Designing a minibinder against bacterial acylphosphatase

How does a small helical protein cover a surface where greasy side chains sit among charged ones? Burying hydrocarbon is favorable, but stripping water from a charge has a cost. That was the problem posed by this site on a bacterial acylphosphatase.

The target sequence: MVSSTSTQKVQITVFGDVQAVGFRFTAIEVARGLGLTGWVRNNRDGSVQIVAEGQKEPLENLITWAKKGPPLARVDEIKTEWQEATGEFYEFQVSYQ

The starting binder, of 84 residues: SERMKQLFKEIKEALRRHVKKALKEKGIKFSEEEIEKIVNLMMTKGPSQIVEELIKQGIVKKEDAEEMLKIFEEVDKEVQKELQ

This is the structural model for those sequences.
Amino acid sequence: MVSSTSTQKVQITVFGDVQAVGFRFTAIEVARGLGLTGWVRNNRDGSVQIVAEGQKEPLENLITWAKKGPPLARVDEIKTEWQEATGEFYEFQVSYQ
Amino acid sequence: SERMKQLFKEIKEALRRHVKKALKEKGIKFSEEEIEKIVNLMMTKGPSQIVEELIKQGIVKKEDAEEMLKIFEEVDKEVQKELQ
Repeated sequence: MVSSTSTQKVQITVFGDVQAVGFRFTAIEVARGLGLTGWVRNNRDGSVQIVAEGQKEPLENLITWAKKGPPLARVDEIKTEWQEATGEFYEFQVSYQ
Repeated sequence: SERMKQLFKEIKEALRRHVKKALKEKGIKFSEEEIEKIVNLMMTKGPSQIVEELIKQGIVKKEDAEEMLKIFEEVDKEVQKELQ
């Protein structure tokens, strides 16, 4: 049976002690290693926002990683929102928007 | 993992360089021990939390909080640009 492949998009909002430089760079390394495109940024409310596009299983792996974060972070909660992919990204990077 | 350890080492070295550079440009003098404390805090906390902690420890005066916040925000951005 051939499974359908389709590009999907997820927004992940990460709450906790998460705004250190290492969180965002680790998120980039993980996302790039999973073949995902998109971006990560610190929000003004203290959370970190990740927007990623790619295949569903790699996106689910990114979500699983975000629930723990890197060794020096404390992740209290995440929120996920699945969206239709726009195809607008060709790399994964930090956003300062 | 070994890759994560190497990444964090690179982040810490970049933070140290950019913290020293930014403080020198502003004429702010901290001891090497205070700089290392700042760098270690930047490994785990965002700029506003770092300023709050340094005020609590008596390293930064409350009236200097806004200036220090801008410095740490700048360091954060410069390190991201360097390692991105």

Every structure here was computed, and every verdict on binding was predicted from a modelled interface rather than measured. Each candidate was made by mutating the best binder so far, which I will call the baseline.

The first candidate was D76Y/K77V/Q84Y. In binder helix 4, Asp76 paired with target Arg24 and touched Val21, while Lys77 lay against target Tyr96. Terminal Gln84 only grazed the surface. The combination deserved a look because it greatly impaired predicted binding. No reliable pose emerged, and the lost salt bridge was only one possible cause.

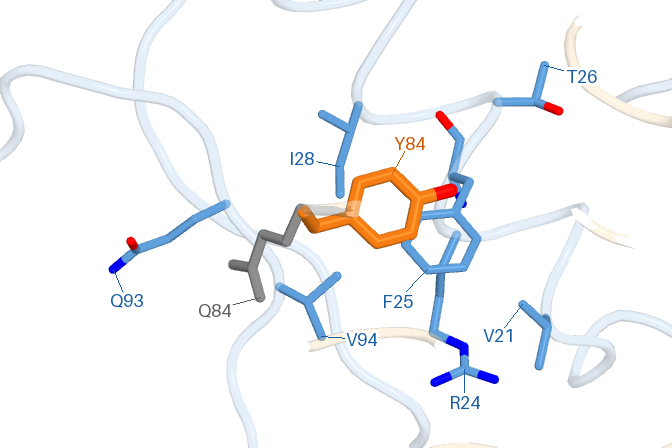
Q84Y overlaid on the earlier pose near target Phe25, Gln93 and Val94, with the old side chain gray, the new orange and target residues blue. Throughout, dashed lines are the polar contacts of just the one model drawn; the discussion ignores those that don't recur across predictions.

Next came T44V/S48R. Binder Thr44, in helix 2, rested on target Leu72, while Ser48, in helix 3, had no steady partner. Predicted binding afterward was better than the baseline's, so both mutations were carried forward. Val44 kept the leucine contact, perhaps benefiting from a methyl in place of a hydroxyl, and Arg48 brushed target Arg44.

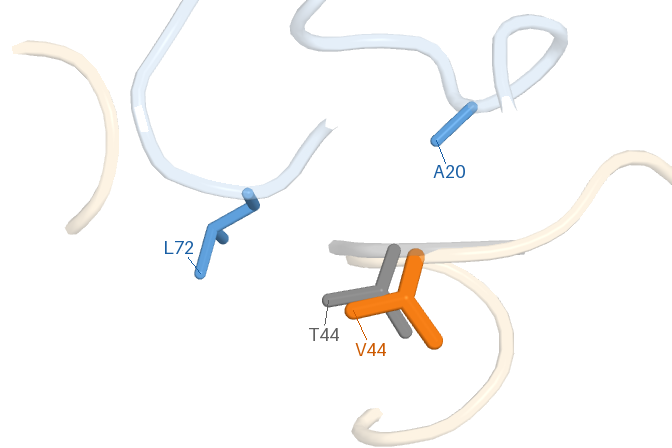
T44V beside target Ala20 and Leu72.

F8L/K45G/Q80E changed three regions. Phe8 in binder helix 1 touched target Gly22, Pro70, Pro71 and Leu72; loop residue Lys45 paired with target Asp17; and Gln80 in helix 4 met target Phe25, Val94 and Tyr96. Following these mutations, the modelled complex was less stable. Glu80 gained a salt bridge to target Arg24, but Leu8 retained only target Pro71 and Gly45 lost the charge pair. Those losses probably outweighed the gain.

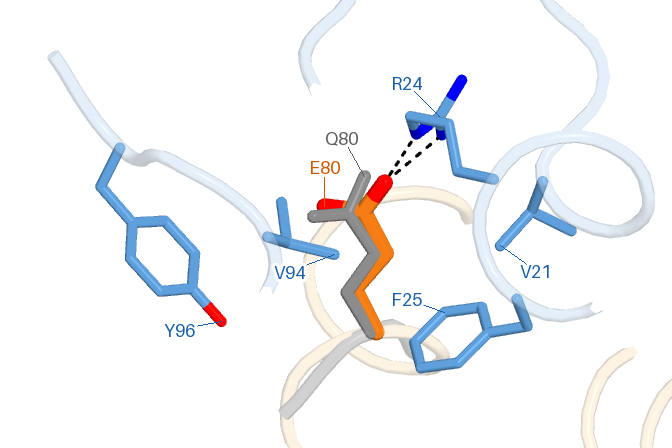
Q80E among target Arg24, Phe25, Val94 and Tyr96.

The binder was then altered by M43R/D76L/L83F, replacing residues that met target Leu72, Arg24 and Phe25, respectively. Its predicted grip was greatly loosened, with no dependable pose. Putting a charge beside leucine and removing one beside arginine could both have hurt.

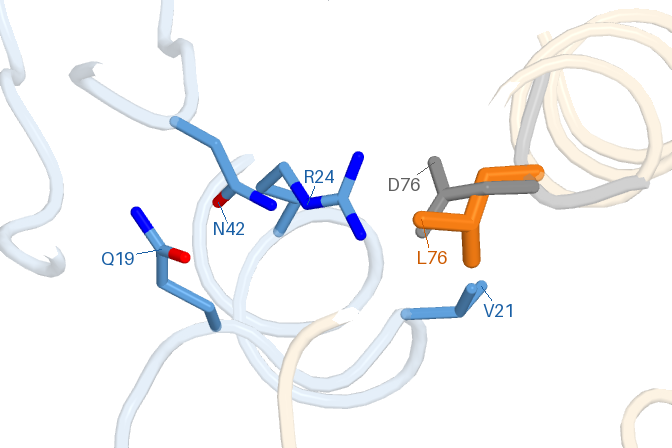
D76L overlaid on the earlier pose near target Val21 and Arg24.

M42W enlarged a helix 2 residue that skimmed target Ala20 and Val21. Against the baseline, it was predicted to be weaker. Trp42 settled against target Val21 and made a backbone hydrogen bond with it, but binder Phe8, Met43 and Lys45 lost target Pro70, Leu72 and Asp17, respectively. Accommodating the ring apparently disturbed the surrounding fit.

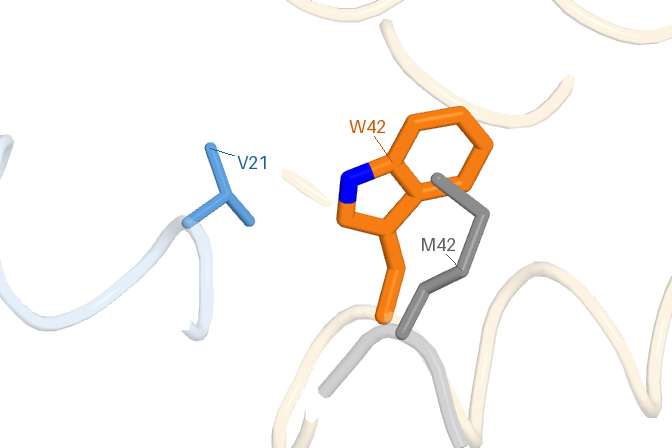
M42W beside target Val21.

I11L/M43I exchanged hydrophobic residues in helices 1 and 2, where Ile11 touched target Phe25 and Met43 touched target Leu72. Of baseline and variant, the better predicted binder was the baseline, by far. The variant could not be confidently placed, suggesting that shape mattered as well as greasiness.

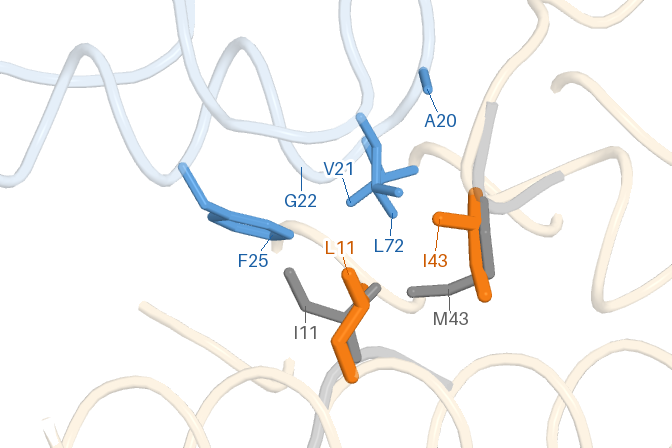
I11L/M43I overlaid on the earlier pose near target Phe25 and Leu72.

F8Y/K45I/Q84Y changed the ring beside the target's prolines, the partner of target Asp17 and the lightly engaged terminus. It merited attention because it severely impaired computed binding. Without a trustworthy pose, I could only suspect the cost of burying a hydroxyl or losing the salt bridge.

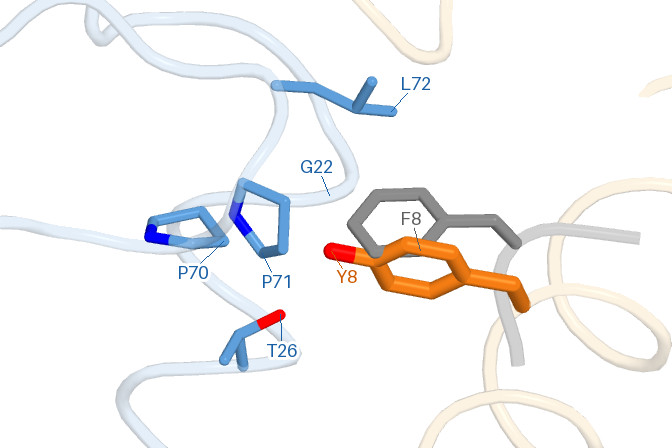
F8Y among target Gly22, Pro70, Pro71 and Leu72.

K45A/R48N removed two positive charges, one paired with target Asp17 and one grazing target Arg44. Predicted binding afterward was worse than the baseline's. No convincing arrangement emerged, though leaving that aspartate unpaired plausibly contributed.

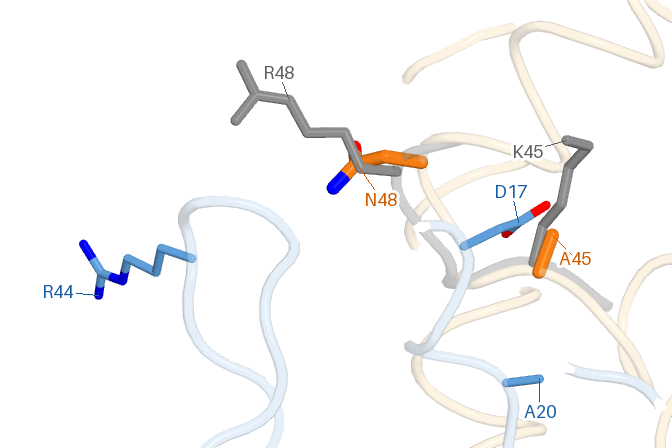
K45A/R48N near target Asp17, Ala20 and Arg44.

In K20E/V44F/V79I, binder Lys20 had no steady contact, Val44 touched target Leu72, and Val79 skimmed target Val21 and Phe25. Following the changes, the complex was predicted to be less stable. Phe44 kept the leucine and Ile79 engaged target Val21, but binder Phe8, Met43 and Lys77 lost target Pro70, Leu72 and Tyr96, respectively. Added bulk may have shifted the binder.

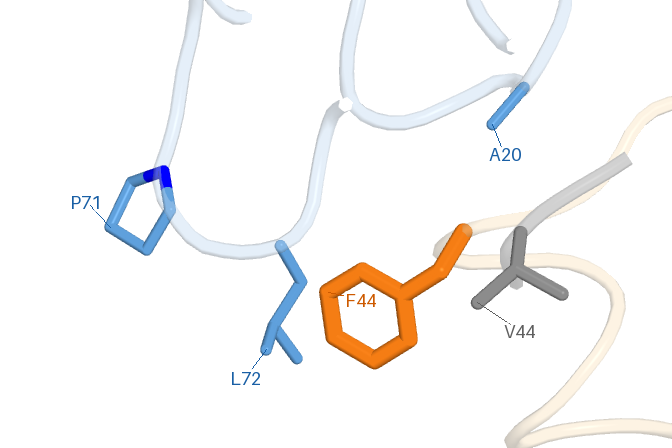
V44F beside target Ala20, Pro71 and Leu72.

The binder was next altered by R48A alone, trimming the arginine that brushed target Arg44. Its modelled grip was thereby loosened. Ala48 had no steady partner. Arginine thus seemed useful here, although a glancing contact between like charges did not explain why.

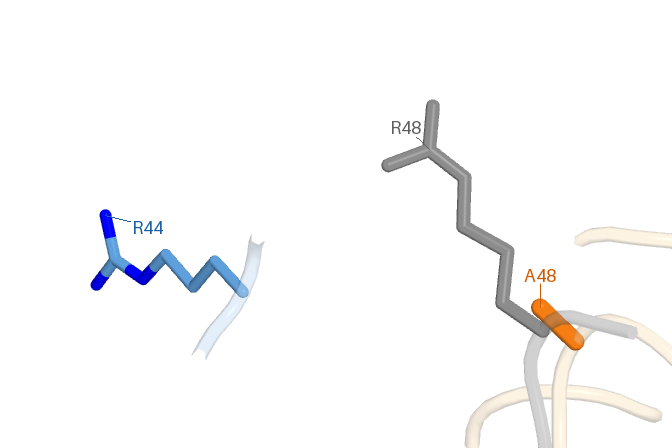
R48A near target Arg44.

Q80M replaced the helix 4 amide lying against target Phe25, Val94 and Tyr96. Versus the baseline, predicted binding was far stronger, and this became the new baseline. Met80 nestled against target Val21, Arg24, Phe25 and Val94, while binder Gln84 gained contact with that phenylalanine. A flexible, nonpolar chain probably fitted this largely hydrophobic patch without the cost of dehydrating an amide.

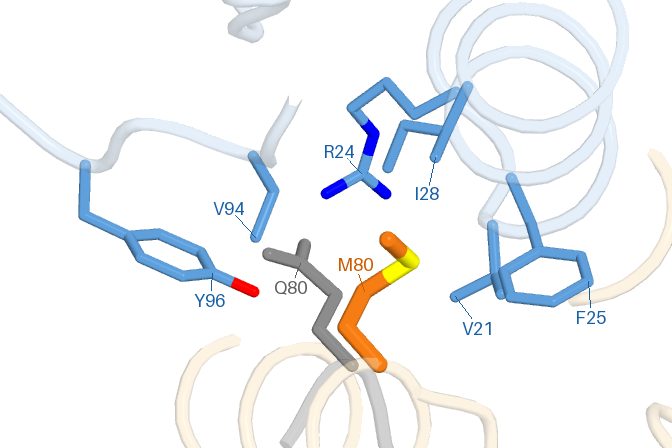
Q80M among target Val21, Arg24, Phe25 and Val94.

Then came L7F/V44K/V79H. Binder Leu7 rested on target Phe25, Val44 now only grazed target Asp17, Ala20 and Leu72, and Val79 touched target Val21. Of the two designs, the baseline was much the better predicted binder. The variant had no reliable pose; crowding, or polar groups beside hydrocarbon, might have been responsible.

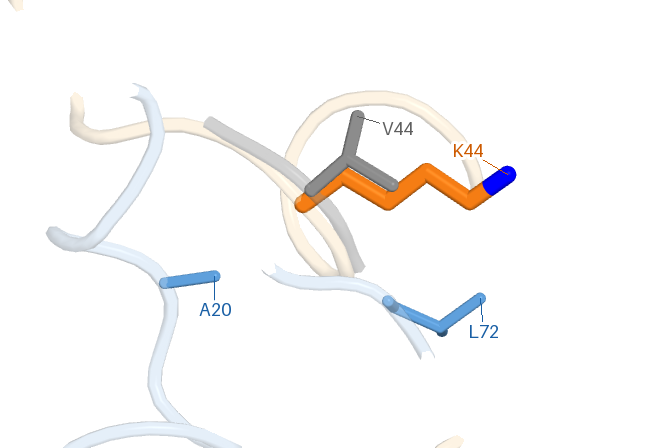
V44K overlaid on the earlier pose near target Ala20 and Leu72.

M43A shortened the helix 2 side chain that reached target Leu72. It was instructive because it sharply impaired predicted binding. Ala43 made a backbone hydrogen bond with target Gly22, but the leucine contact vanished, and binder Phe8 lost target Pro71 and Leu72. Methionine seemed both to cover the leucine and to support the phenylalanine's placement.

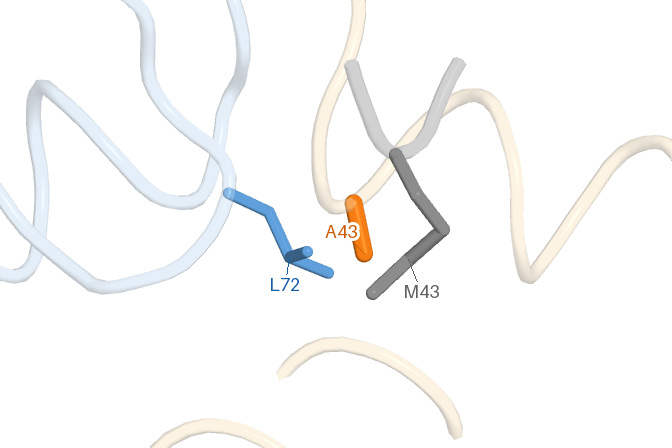
M43A beside target Leu72.

F8V/K45N/M80I changed the residues facing the target's proline loop, its Asp17 and its Phe25 patch. Following these mutations, the computed complex was far less stable. Val8 lost steady contact, Asn45 made no salt bridge, and Ile80 retained only target Val21 and Val94. A new contact between binder Leu15 and target Val21 apparently could not compensate for the shorter side chains.

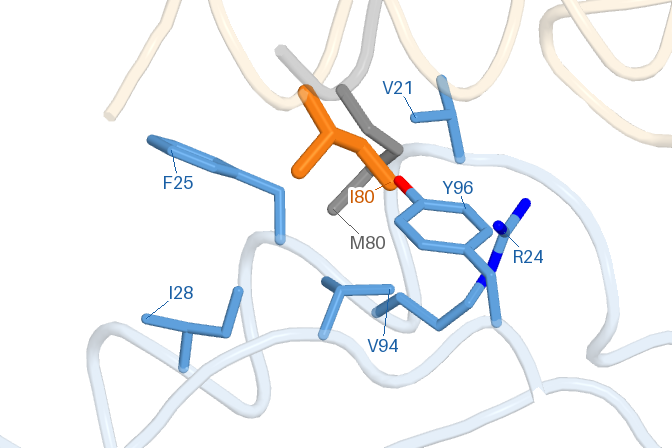
M80I among target Val21, Arg24, Phe25 and Val94.

Helix 1 was altered by R3K/L7Y/I11L. Binder Arg3 had paired with target Glu29, Leu7 had touched target Phe25, and Ile11 had skimmed target Val21 and Gly22. The predicted grip was greatly loosened, leaving no credible pose to explain it. Both candidates containing I11L fared badly, but neither isolated it.

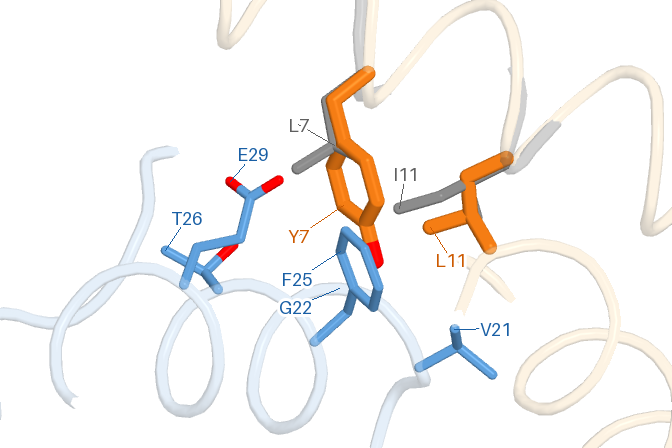
L7Y/I11L overlaid on the earlier pose near target Val21, Gly22 and Phe25.

M80W put a large ring where methionine met target Val21, Arg24, Phe25 and Val94. Against the baseline, modelled binding was far weaker. Trp80 reached target Ile28 but lost Val21. Binder Gln84 also lost target Phe25, although Ile11 gained it and Asp76 hydrogen-bonded to target Tyr96. The rigid ring probably fitted less comfortably, despite these additions.

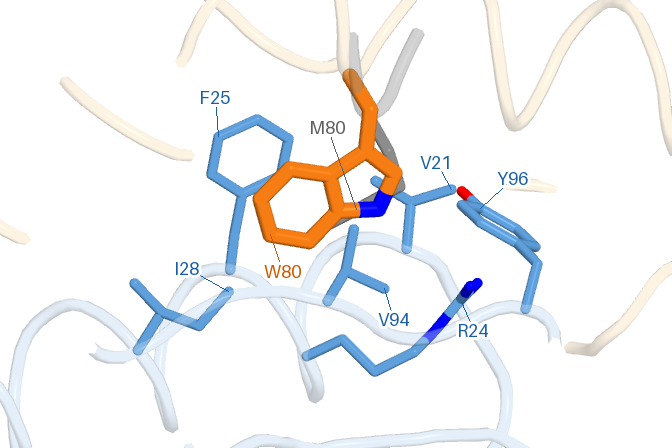
M80W among target Val21, Arg24, Phe25 and Ile28.

K12E/R48S/M80Q changed a lysine without steady contacts, the arginine near target Arg44 and that same methionine. Between baseline and variant, the predictions favored the baseline by a wide margin. Neither Glu12 nor Ser48 engaged the target, Gln80 kept only target Phe25 and Val94, and binder Lys45 lost its salt bridge. Giving up both Met80 and Arg48 likely accounted for much of the decline.

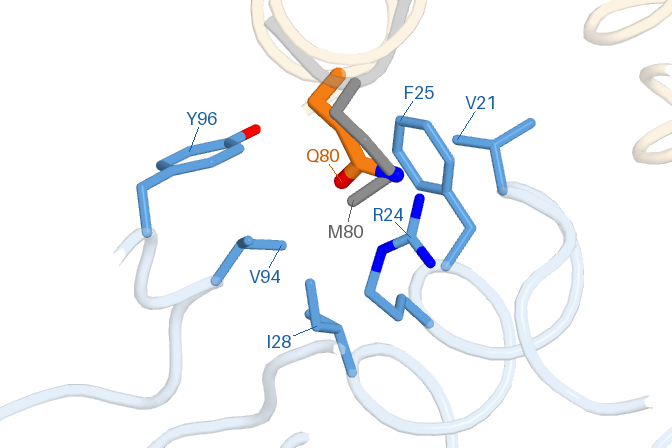
M80Q among target Val21, Arg24, Phe25 and Val94.

M80E placed a negative charge where methionine lay against target Arg24 and its hydrophobic neighbors. It deserved a look because it greatly impaired expected binding. Glu80 formed a salt bridge with target Arg24 and a hydrogen bond with Tyr96, while binder Phe8 and Met43 lost target Pro71 and Leu72, respectively. The polar bonds probably could not repay the cost of dehydrating a carboxylate.

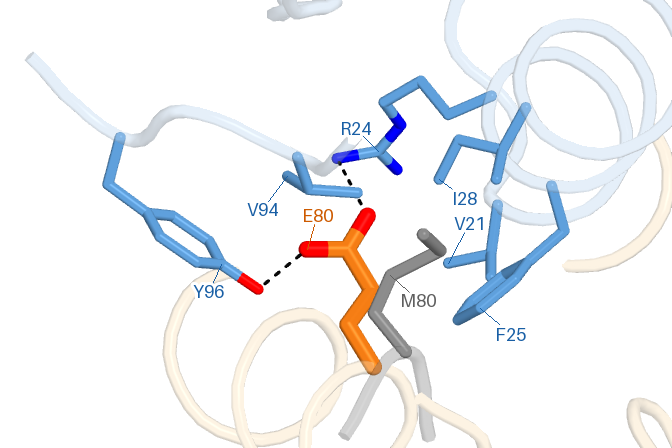
M80E among target Arg24, Phe25, Val94 and Tyr96.

In L7A/V19T/Q84M, binder Leu7 and Gln84 both touched target Phe25, while Val19 had no steady partner. Predicted binding afterward was better than the baseline's, and all three mutations were kept. Ala7 still met the phenylalanine, Thr19 stayed unengaged, and Met84 covered target Phe25 and Ile28. Binder Ile11 gained target Phe25 as Met80 lost it, and Phe8 lost target Pro71. Wider nonpolar coverage may have helped, but no mutation was tested alone.

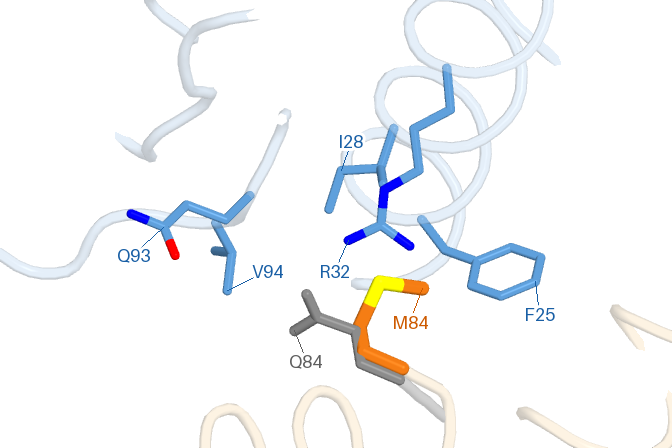
Q84M beside target Phe25, Ile28 and Val94.

That candidate was the best overall, carrying L7A/V19T/T44V/S48R/Q80M/Q84M. It had a confidently modelled interface and was predicted to bind far better than the starting design.

Its sequence: SERMKQAFKEIKEALRRHTKKALKEKGIKFSEEEIEKIVNLMMVKGPRQIVEELIKQGIVKKEDAEEMLKIFEEVDKEVMKELM

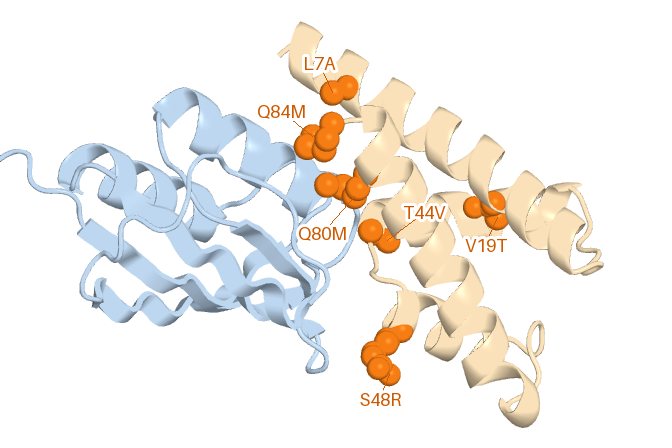
The final complex, with the target pale blue, the binder pale orange and side chains differing from the start as orange spheres.

So what did this target want? The predictions favored well-fitted nonpolar side chains on two patches. On one, binder Phe8 and Met43 covered the region around target Leu72, with the more direct evidence supporting Met43. On the other, binder Met80 lay against target Val21, Arg24 and Val94, outperforming glutamine, glutamate and tryptophan, while binder Ala7, Ile11, Leu83 and Met84 surrounded target Phe25.

Around those patches, the favored design kept binder Arg3, Lys45 and Asp76 paired with target Glu29, Asp17 and Arg24, respectively, although none was mutated alone. Binder Arg48 was preferred to alanine for reasons that remained unclear. The predictions argued against shortening Met43, putting tryptophan at binder position 42 or 80, and trading Met80 for a polar residue, even one that made a new salt bridge.